User: Which surface does this nanobody cover on its target, a CBS domain-containing protein from Echinimonadaceae?

Target: MPHKHQVRDIMQKQYPHIEVGSPLTNTVDLLREFGITGTPVVNARNQLKGFVSEQDCIRMLISASYFCDTTLKVEDVMSNEPLSVSPDMGLVDLAQQMVKAKPKIYPVVEDDRVIGVVSRSDVMAALATALKSCVPV

Starting nanobody: QVQLQESGGGLVQAGGSLRLSCAASGNQNWVKFTGWYRQAPGKEREFVAGIWISQTMYADSVKGRFTISRDNAKNTVYLQMNSLKPEDTAVYYCAAPSPMHHMAYWGQGTQVTVSS

A model of the two together, with the target as the first chain:
Amino acid sequence: MPHKHQVRDIMQKQYPHIEVGSPLTNTVDLLREFGITGTPVVNARNQLKGFVSEQDCIRMLISASYFCDTTLKVEDVMSNEPLSVSPDMGLVDLAQQMVKAKPKIYPVVEDDRVIGVVSRSDVMAALATALKSCVPV
Amino acid sequence: QVQLQESGGGLVQAGGSLRLSCAASGNQNWVKFTGWYRQAPGKEREFVAGIWISQTMYADSVKGRFTISRDNAKNTVYLQMNSLKPEDTAVYYCAAPSPMHHMAYWGQGTQVTVSS
């Protein structure tokens, strides 16, 4: 039943991250190699410091390619105040938020540390699974 | 092109240990991720562990028992499997992403059998 599930029940626990100080090229490689459109940026203690998307990377790669700038770091391109969600947040509450808001991917944060990621696709799949379990009479 | 070869599988008693190796050959300068997957008879292939540069990832079922590591000089990724259980019995595959499309390069697999 979708109203009983929490973010922790559907989140991706093995989602990659980038550490502050990482080169832009490593960030691009991570997004490509994992087939993902964005990733949390964390410090050495796994605390959320930003979020970087393909769009962020493209914007800066245009400039970097034109000027041959090989010194860019992830913190030069990332969003510095990413929205995040609690693992205790209800699935339906997050779904309603995602219908109204732009972020497609939320870092899941507990005790200031990233413990996972939840995407619009994760929420959609969880709701669809609940519907498929219904028996129409 | 990347070619992957697994080794180190075998028969081991429950509670025992094995170390799997994934040797990579070909052009690997652009590929930073290597993953281990396993498939038991009648089950879907599942993720076991992965390493991207030095960032490690583990399935919940193996966390604390398995350790993934990389030796860049040998172009080899290892999976140290400790405290093995009969449910760890499977064919183990290593894989790396393809930069040109979403398909991964896969090894041929190595059998791990854990007897009770």

Advisor: It covers a helical face, with target N26, D29, L30, E33 and F34, and a neighboring loop, with Q14, P16, H17 and I18. Numbering runs sequentially along each chain, not by an antibody scheme. All structures and binding effects here are computed predictions, not experimental measurements.

User: Starting from this parent sequence, what does F33A+Y58T do to the nanobody?

Advisor: The mutant underperforms in silico by a wide margin and has no reliable pose. In the parent, CDR1's F33 rests against target F34 and makes a backbone hydrogen bond to target E33, while CDR2's Y58 makes one to target Q14. Smaller side chains could keep such bonds, so lost aromatic packing is a plausible cause.

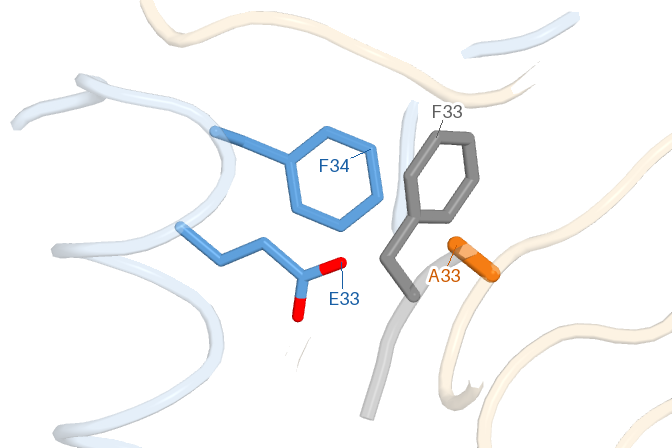
F33A beside target E33 and F34, with the old side chain gray, the new one orange and target residues blue. In every panel, a dashed line is a polar contact in that particular model; the text counts only contacts that most of the models share.

User: What about K32R+W52F?

Advisor: Predicted affinity is much lower, and the binding mode becomes uncertain. The parent's K32, in CDR1, forms a salt bridge with target D29 and a backbone hydrogen bond to target E33. Its W52, in CDR2, lies against target I18, N26, L30 and F34. Arginine keeps the charge, but phenylalanine may cover too little of that largely hydrophobic patch.

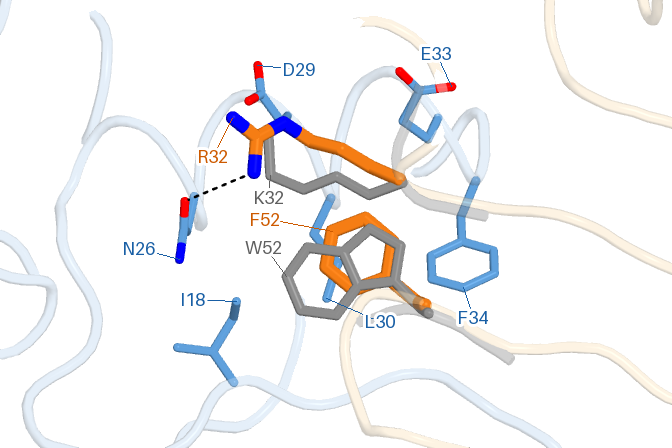
W52F and K32R with target I18, N26, D29, L30, E33 and F34.

User: And I53A+Y58W?

Advisor: This is a far poorer predicted binder, with no dependable placement. CDR2's I53 only grazes target N26 in the parent, and tryptophan could retain the backbone bond from 58 to target Q14, so the contacts leave the loss unexplained.

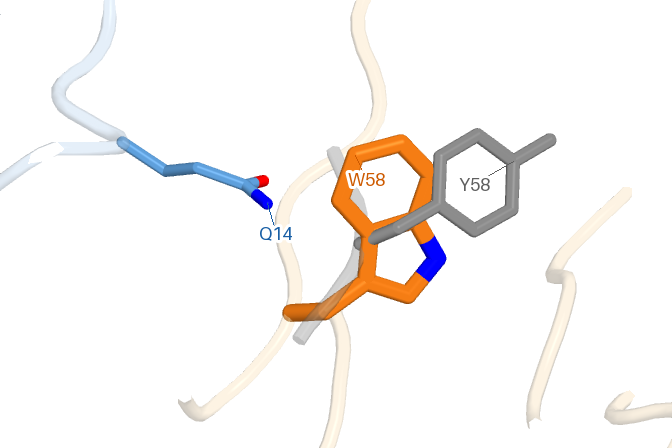
Y58W next to target Q14.

User: How does V31P+P99L fare?

Advisor: It outperforms the parent in silico and becomes the new parent sequence. CDR1 position 31 just brushes target E33 as either residue, while CDR3 position 99 trades a backbone hydrogen bond to target R32 for a faint contact. That doesn't explain the gain, though moving a rigid proline from one loop to another might improve their shapes.

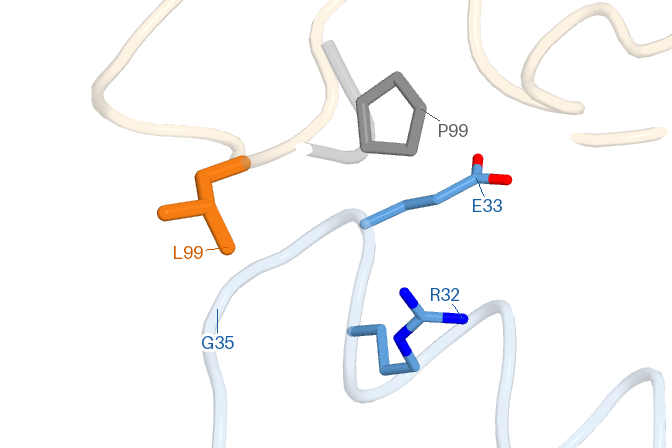
P99L near target R32, E33 and G35, with the old binder laid onto the new pose.

User: What happens with K32Y+S98D?

Advisor: Predicted affinity decreases sharply, and no convincing pose emerges. Tyrosine cannot replace lysine's salt bridge to target D29. CDR3's S98 has no consistent contact in the parent, but aspartate there adds negative charge to a binder facing an acidic helix.

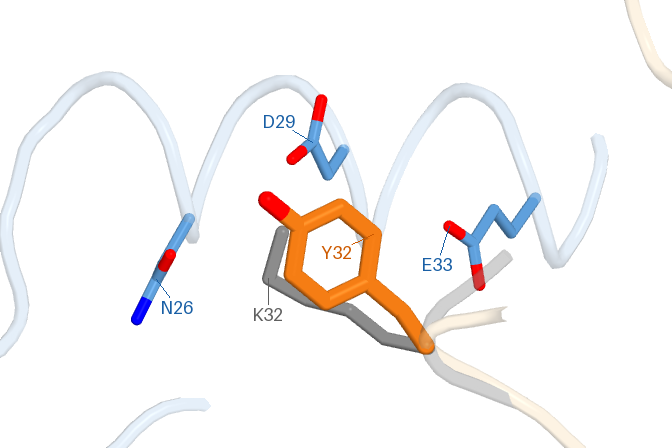
K32Y overlaid on the parent's pose, with target N26, D29 and E33.

User: And K32E+W52A+L99G?

Advisor: The mutant badly underperforms in silico, without a trustworthy pose. Glutamate would probably repel target D29. Alanine removes the ring of W52, which in this parent both covers the hydrophobic patch and hydrogen-bonds to target E33. Glycine may also loosen CDR3, and these effects can't be separated.

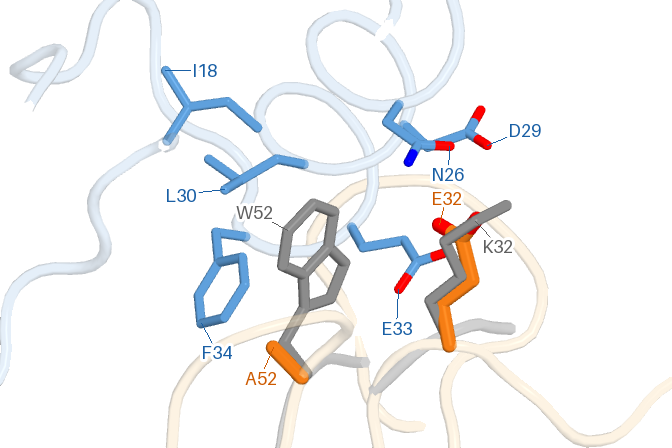
W52A and K32E overlaid on the parent's pose, with target I18, N26, D29, L30, E33 and F34.

User: What does P31L+F33T+S98G do?

Advisor: Predicted affinity is far lower, and the pose is unresolved. Binder P31 and S98 have little or no contact to lose, although replacing them may make their loops more flexible. Threonine at 33 lacks the ring that meets target F34.

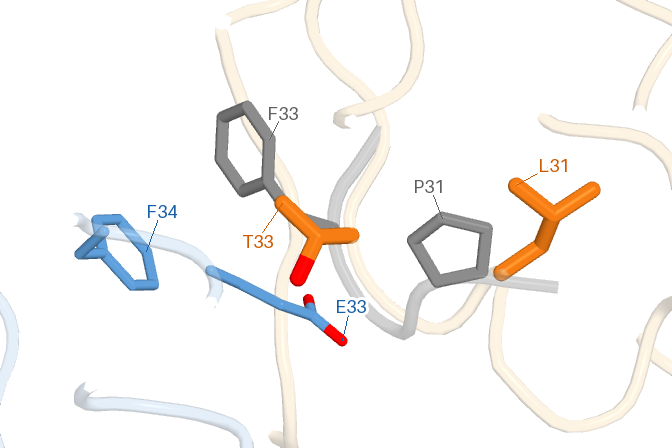
F33T and P31L overlaid on the parent's pose, with target E33 and F34.

User: How about F33T+M57I+S98K?

Advisor: It is a much poorer predicted binder and cannot be placed reliably. The ring at 33 goes, and a charge arrives at 98. CDR2's M57 lies against target Q14 and F34 in the parent, and shorter, branched isoleucine may not span them as flexible methionine does.

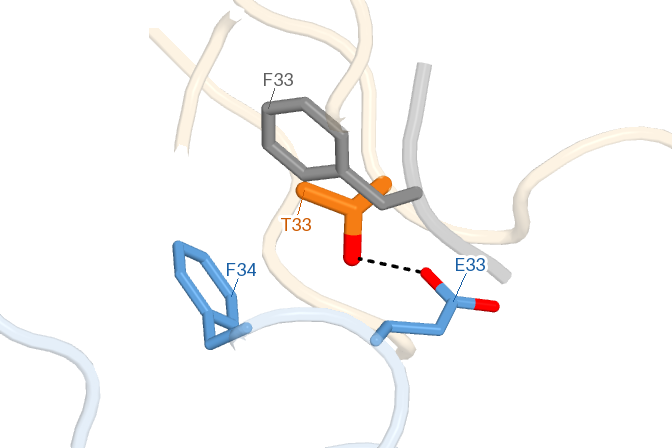
F33T facing target E33 and F34.

User: And Q55E+S98R+L99N?

Advisor: Predicted affinity decreases steeply, with no credible pose. The parent's Q55, in CDR2, leans on target H17 and hydrogen-bonds to its backbone. Glutamate has a similar shape but lacks the amide hydrogen-bond donor, which may matter here. The two CDR3 edits have few contacts to disturb, yet could also contribute.

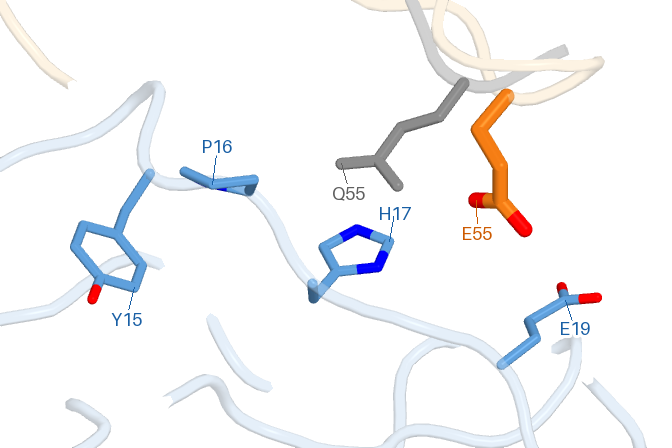
Q55E with target Y15, P16, H17 and E19.

User: What comes of Y58W+P97G+L99Y?

Advisor: Predicted affinity increases, and this mutant takes over as the parent sequence. Where leucine only skimmed target R32, binder Y99 sits against target F34 and forms a backbone-to-backbone hydrogen bond with target E33. Binder G97 now lightly touches E33, binder F33 gains packing against it, and W58 keeps the backbone bond to target Q14. A salt bridge between binder D60 and target K13 disappears.

Glycine may let CDR3 bring the tyrosine ring into place, but no edit is tested alone. Y58W is evidently tolerated here, so the earlier loss with I53A+Y58W may stem from I53A or the different background.

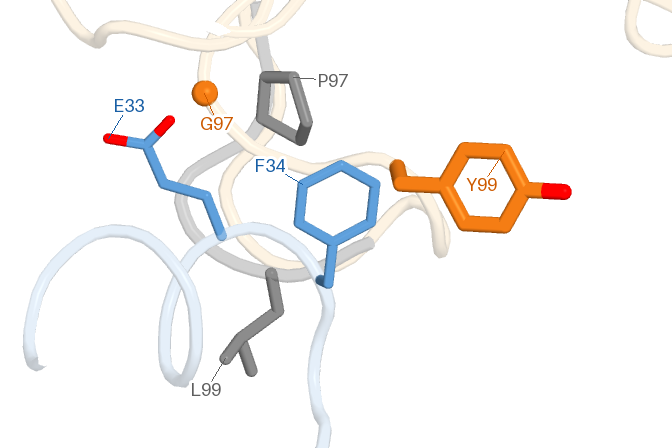
L99Y and P97G near target E33 and F34, with the old binder laid onto the new pose.

User: What about K32R+Y99R?

Advisor: The mutant underperforms considerably in silico. Binder R32 keeps lysine's salt bridge and backbone bond, and adds a hydrogen bond to target N26 and packing on target D29 and E33. Binder R99, however, loses tyrosine's backbone bond and its contact with target F34, merely grazing E33. That points to position 99 as the likelier cause.

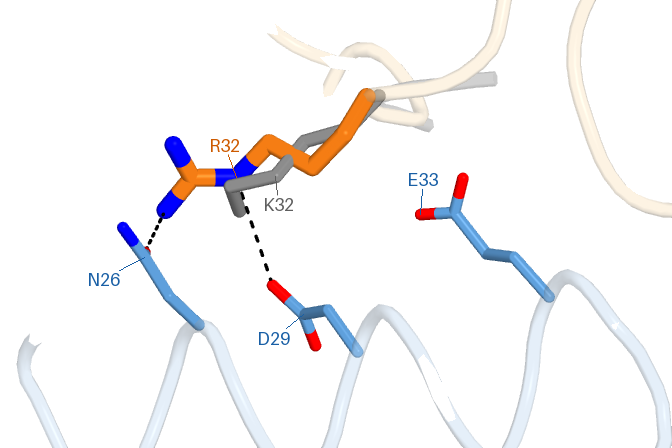
K32R with target N26, D29 and E33.

User: And Q55N+Y99G?

Advisor: Predicted affinity is much lower, and the pose is undetermined. Asparagine keeps the amide but is one carbon shorter, perhaps too short to reach the backbone of target H17. Glycine leaves no side chain at 99 to meet target F34.

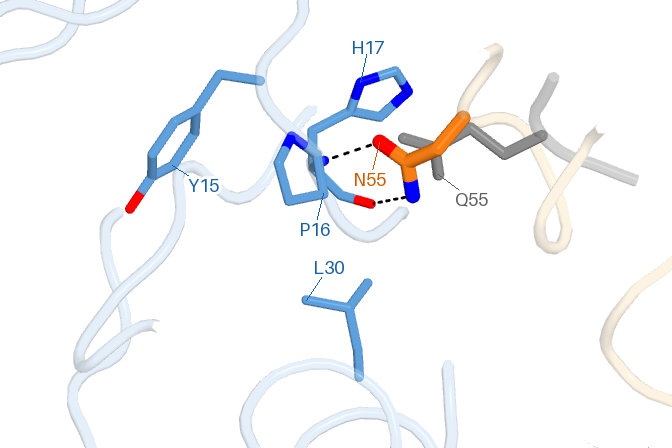
Q55N with target Y15, P16, H17 and L30.

User: How does K32N+Q55R+G97L do?

Advisor: It is a far poorer predicted binder, lacking a settled pose. Neutral asparagine gives up the salt bridge to target D29, arginine may be too long for glutamine's place beside target H17, and leucine may crowd CDR3 near target E33.

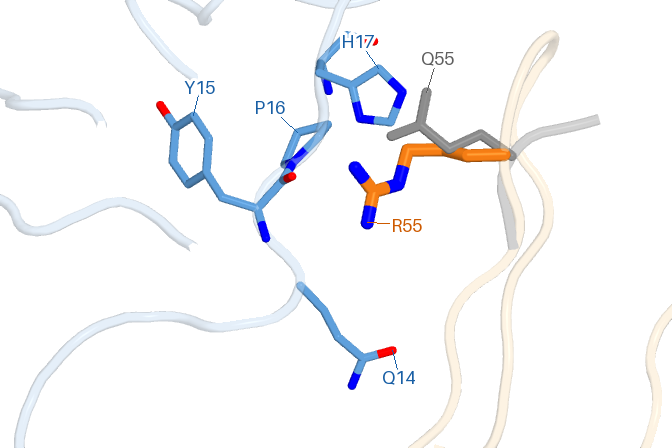
Q55R overlaid on the parent's pose, with target Q14, Y15, P16 and H17.

User: What is the effect of K32Y+Q55W?

Advisor: Predicted affinity decreases greatly. Binder W55 spreads over target Q14, Y15, P16, H17 and F34 but loses the hydrogen bond to H17, and binder Y32 holds no lasting contact. Binder F33 lets go of target E33, W52 shifts from target I18 toward D29 and E33, and I53 settles against target N26. The added packing apparently cannot replace the lost polar anchors.

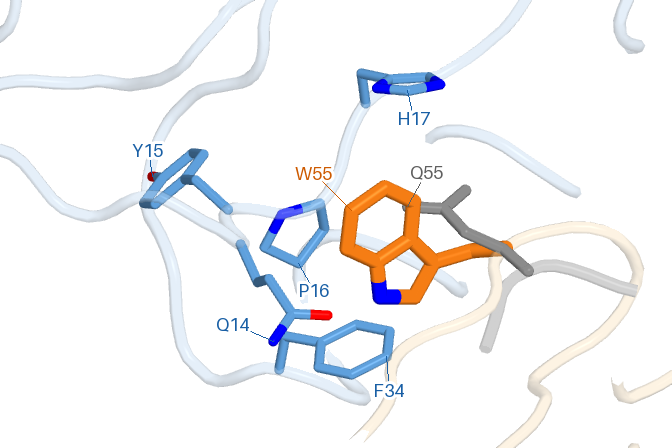
Q55W with target Q14, Y15, P16, H17 and F34.

User: And F33S+G97I?

Advisor: The mutant underperforms heavily in silico, with no well-defined pose. Serine removes the ring that lies against target E33 and F34, while branched isoleucine may restrict a CDR3 shape that glycine permits.

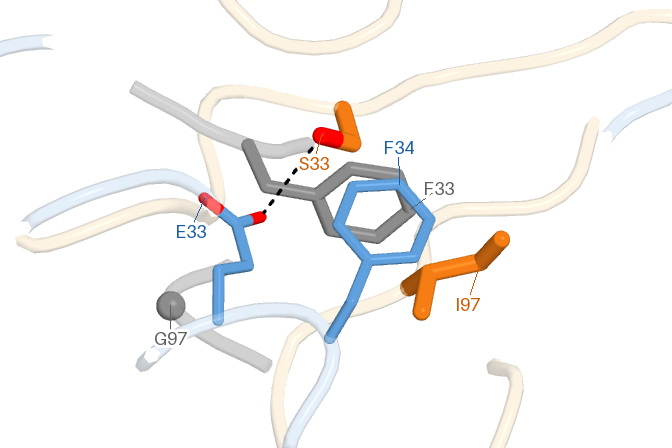
F33S and G97I with target E33 and F34.

User: What does P31A+W52I do?

Advisor: Predicted affinity is far lower, and the placement is unreliable. Binder P31 has only a glancing contact with target E33, though it may steady CDR1. Isoleucine at 52 is hydrophobic but offers neither tryptophan's broad face nor its ring NH for bonding to target E33.

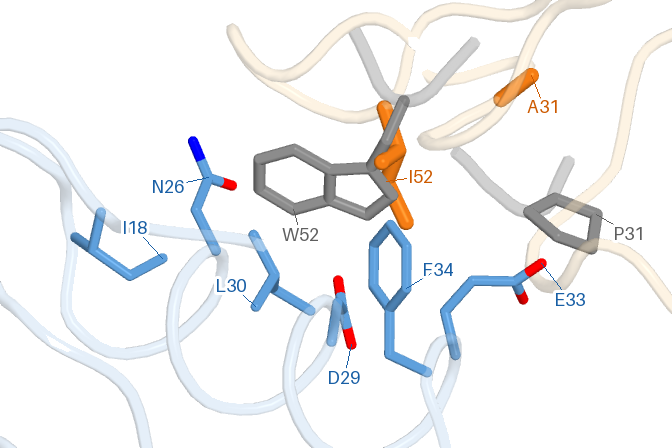
W52I and P31A with target I18, N26, D29, L30, E33 and F34.

User: Which design is best overall?

Advisor: It is the current parent sequence, with V31P+Y58W+P97G+P99Y relative to the start. It outperforms the starting nanobody in silico, and its interface is predicted with moderate confidence.

Final sequence: QVQLQESGGGLVQAGGSLRLSCAASGNQNWPKFTGWYRQAPGKEREFVAGIWISQTMWADSVKGRFTISRDNAKNTVYLQMNSLKPEDTAVYYCAAGSYMHHMAYWGQGTQVTVSS

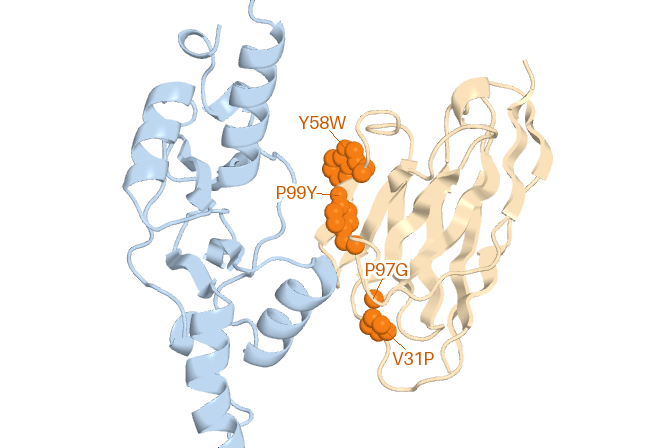
The whole final complex, with the target pale blue, the binder pale orange and side chains that differ from the start as orange spheres.

User: So what does this target want from a binder?

Advisor: The predictions favor hydrophobic side chains gathered around target F34: phenylalanine at binder position 33, tryptophan at 52, methionine at 57 and tyrosine at 99. The tryptophan also covers target I18 and L30. Around that core, they favor a positive charge at 32 for target D29, glutamine at 55 for the backbone of target H17, and backbone hydrogen bonds from 32, 33 and 99 to target E33 and from an aromatic residue at 58 to target Q14. Proline at 31 and glycine at 97 may help through loop shape.

They disfavor shrinking the rings at 33, 52 or 99, removing the charge at 32, and trading the hydrogen bond at 55 for bulk. Every mutant combines edits, so each single-position preference remains an inference.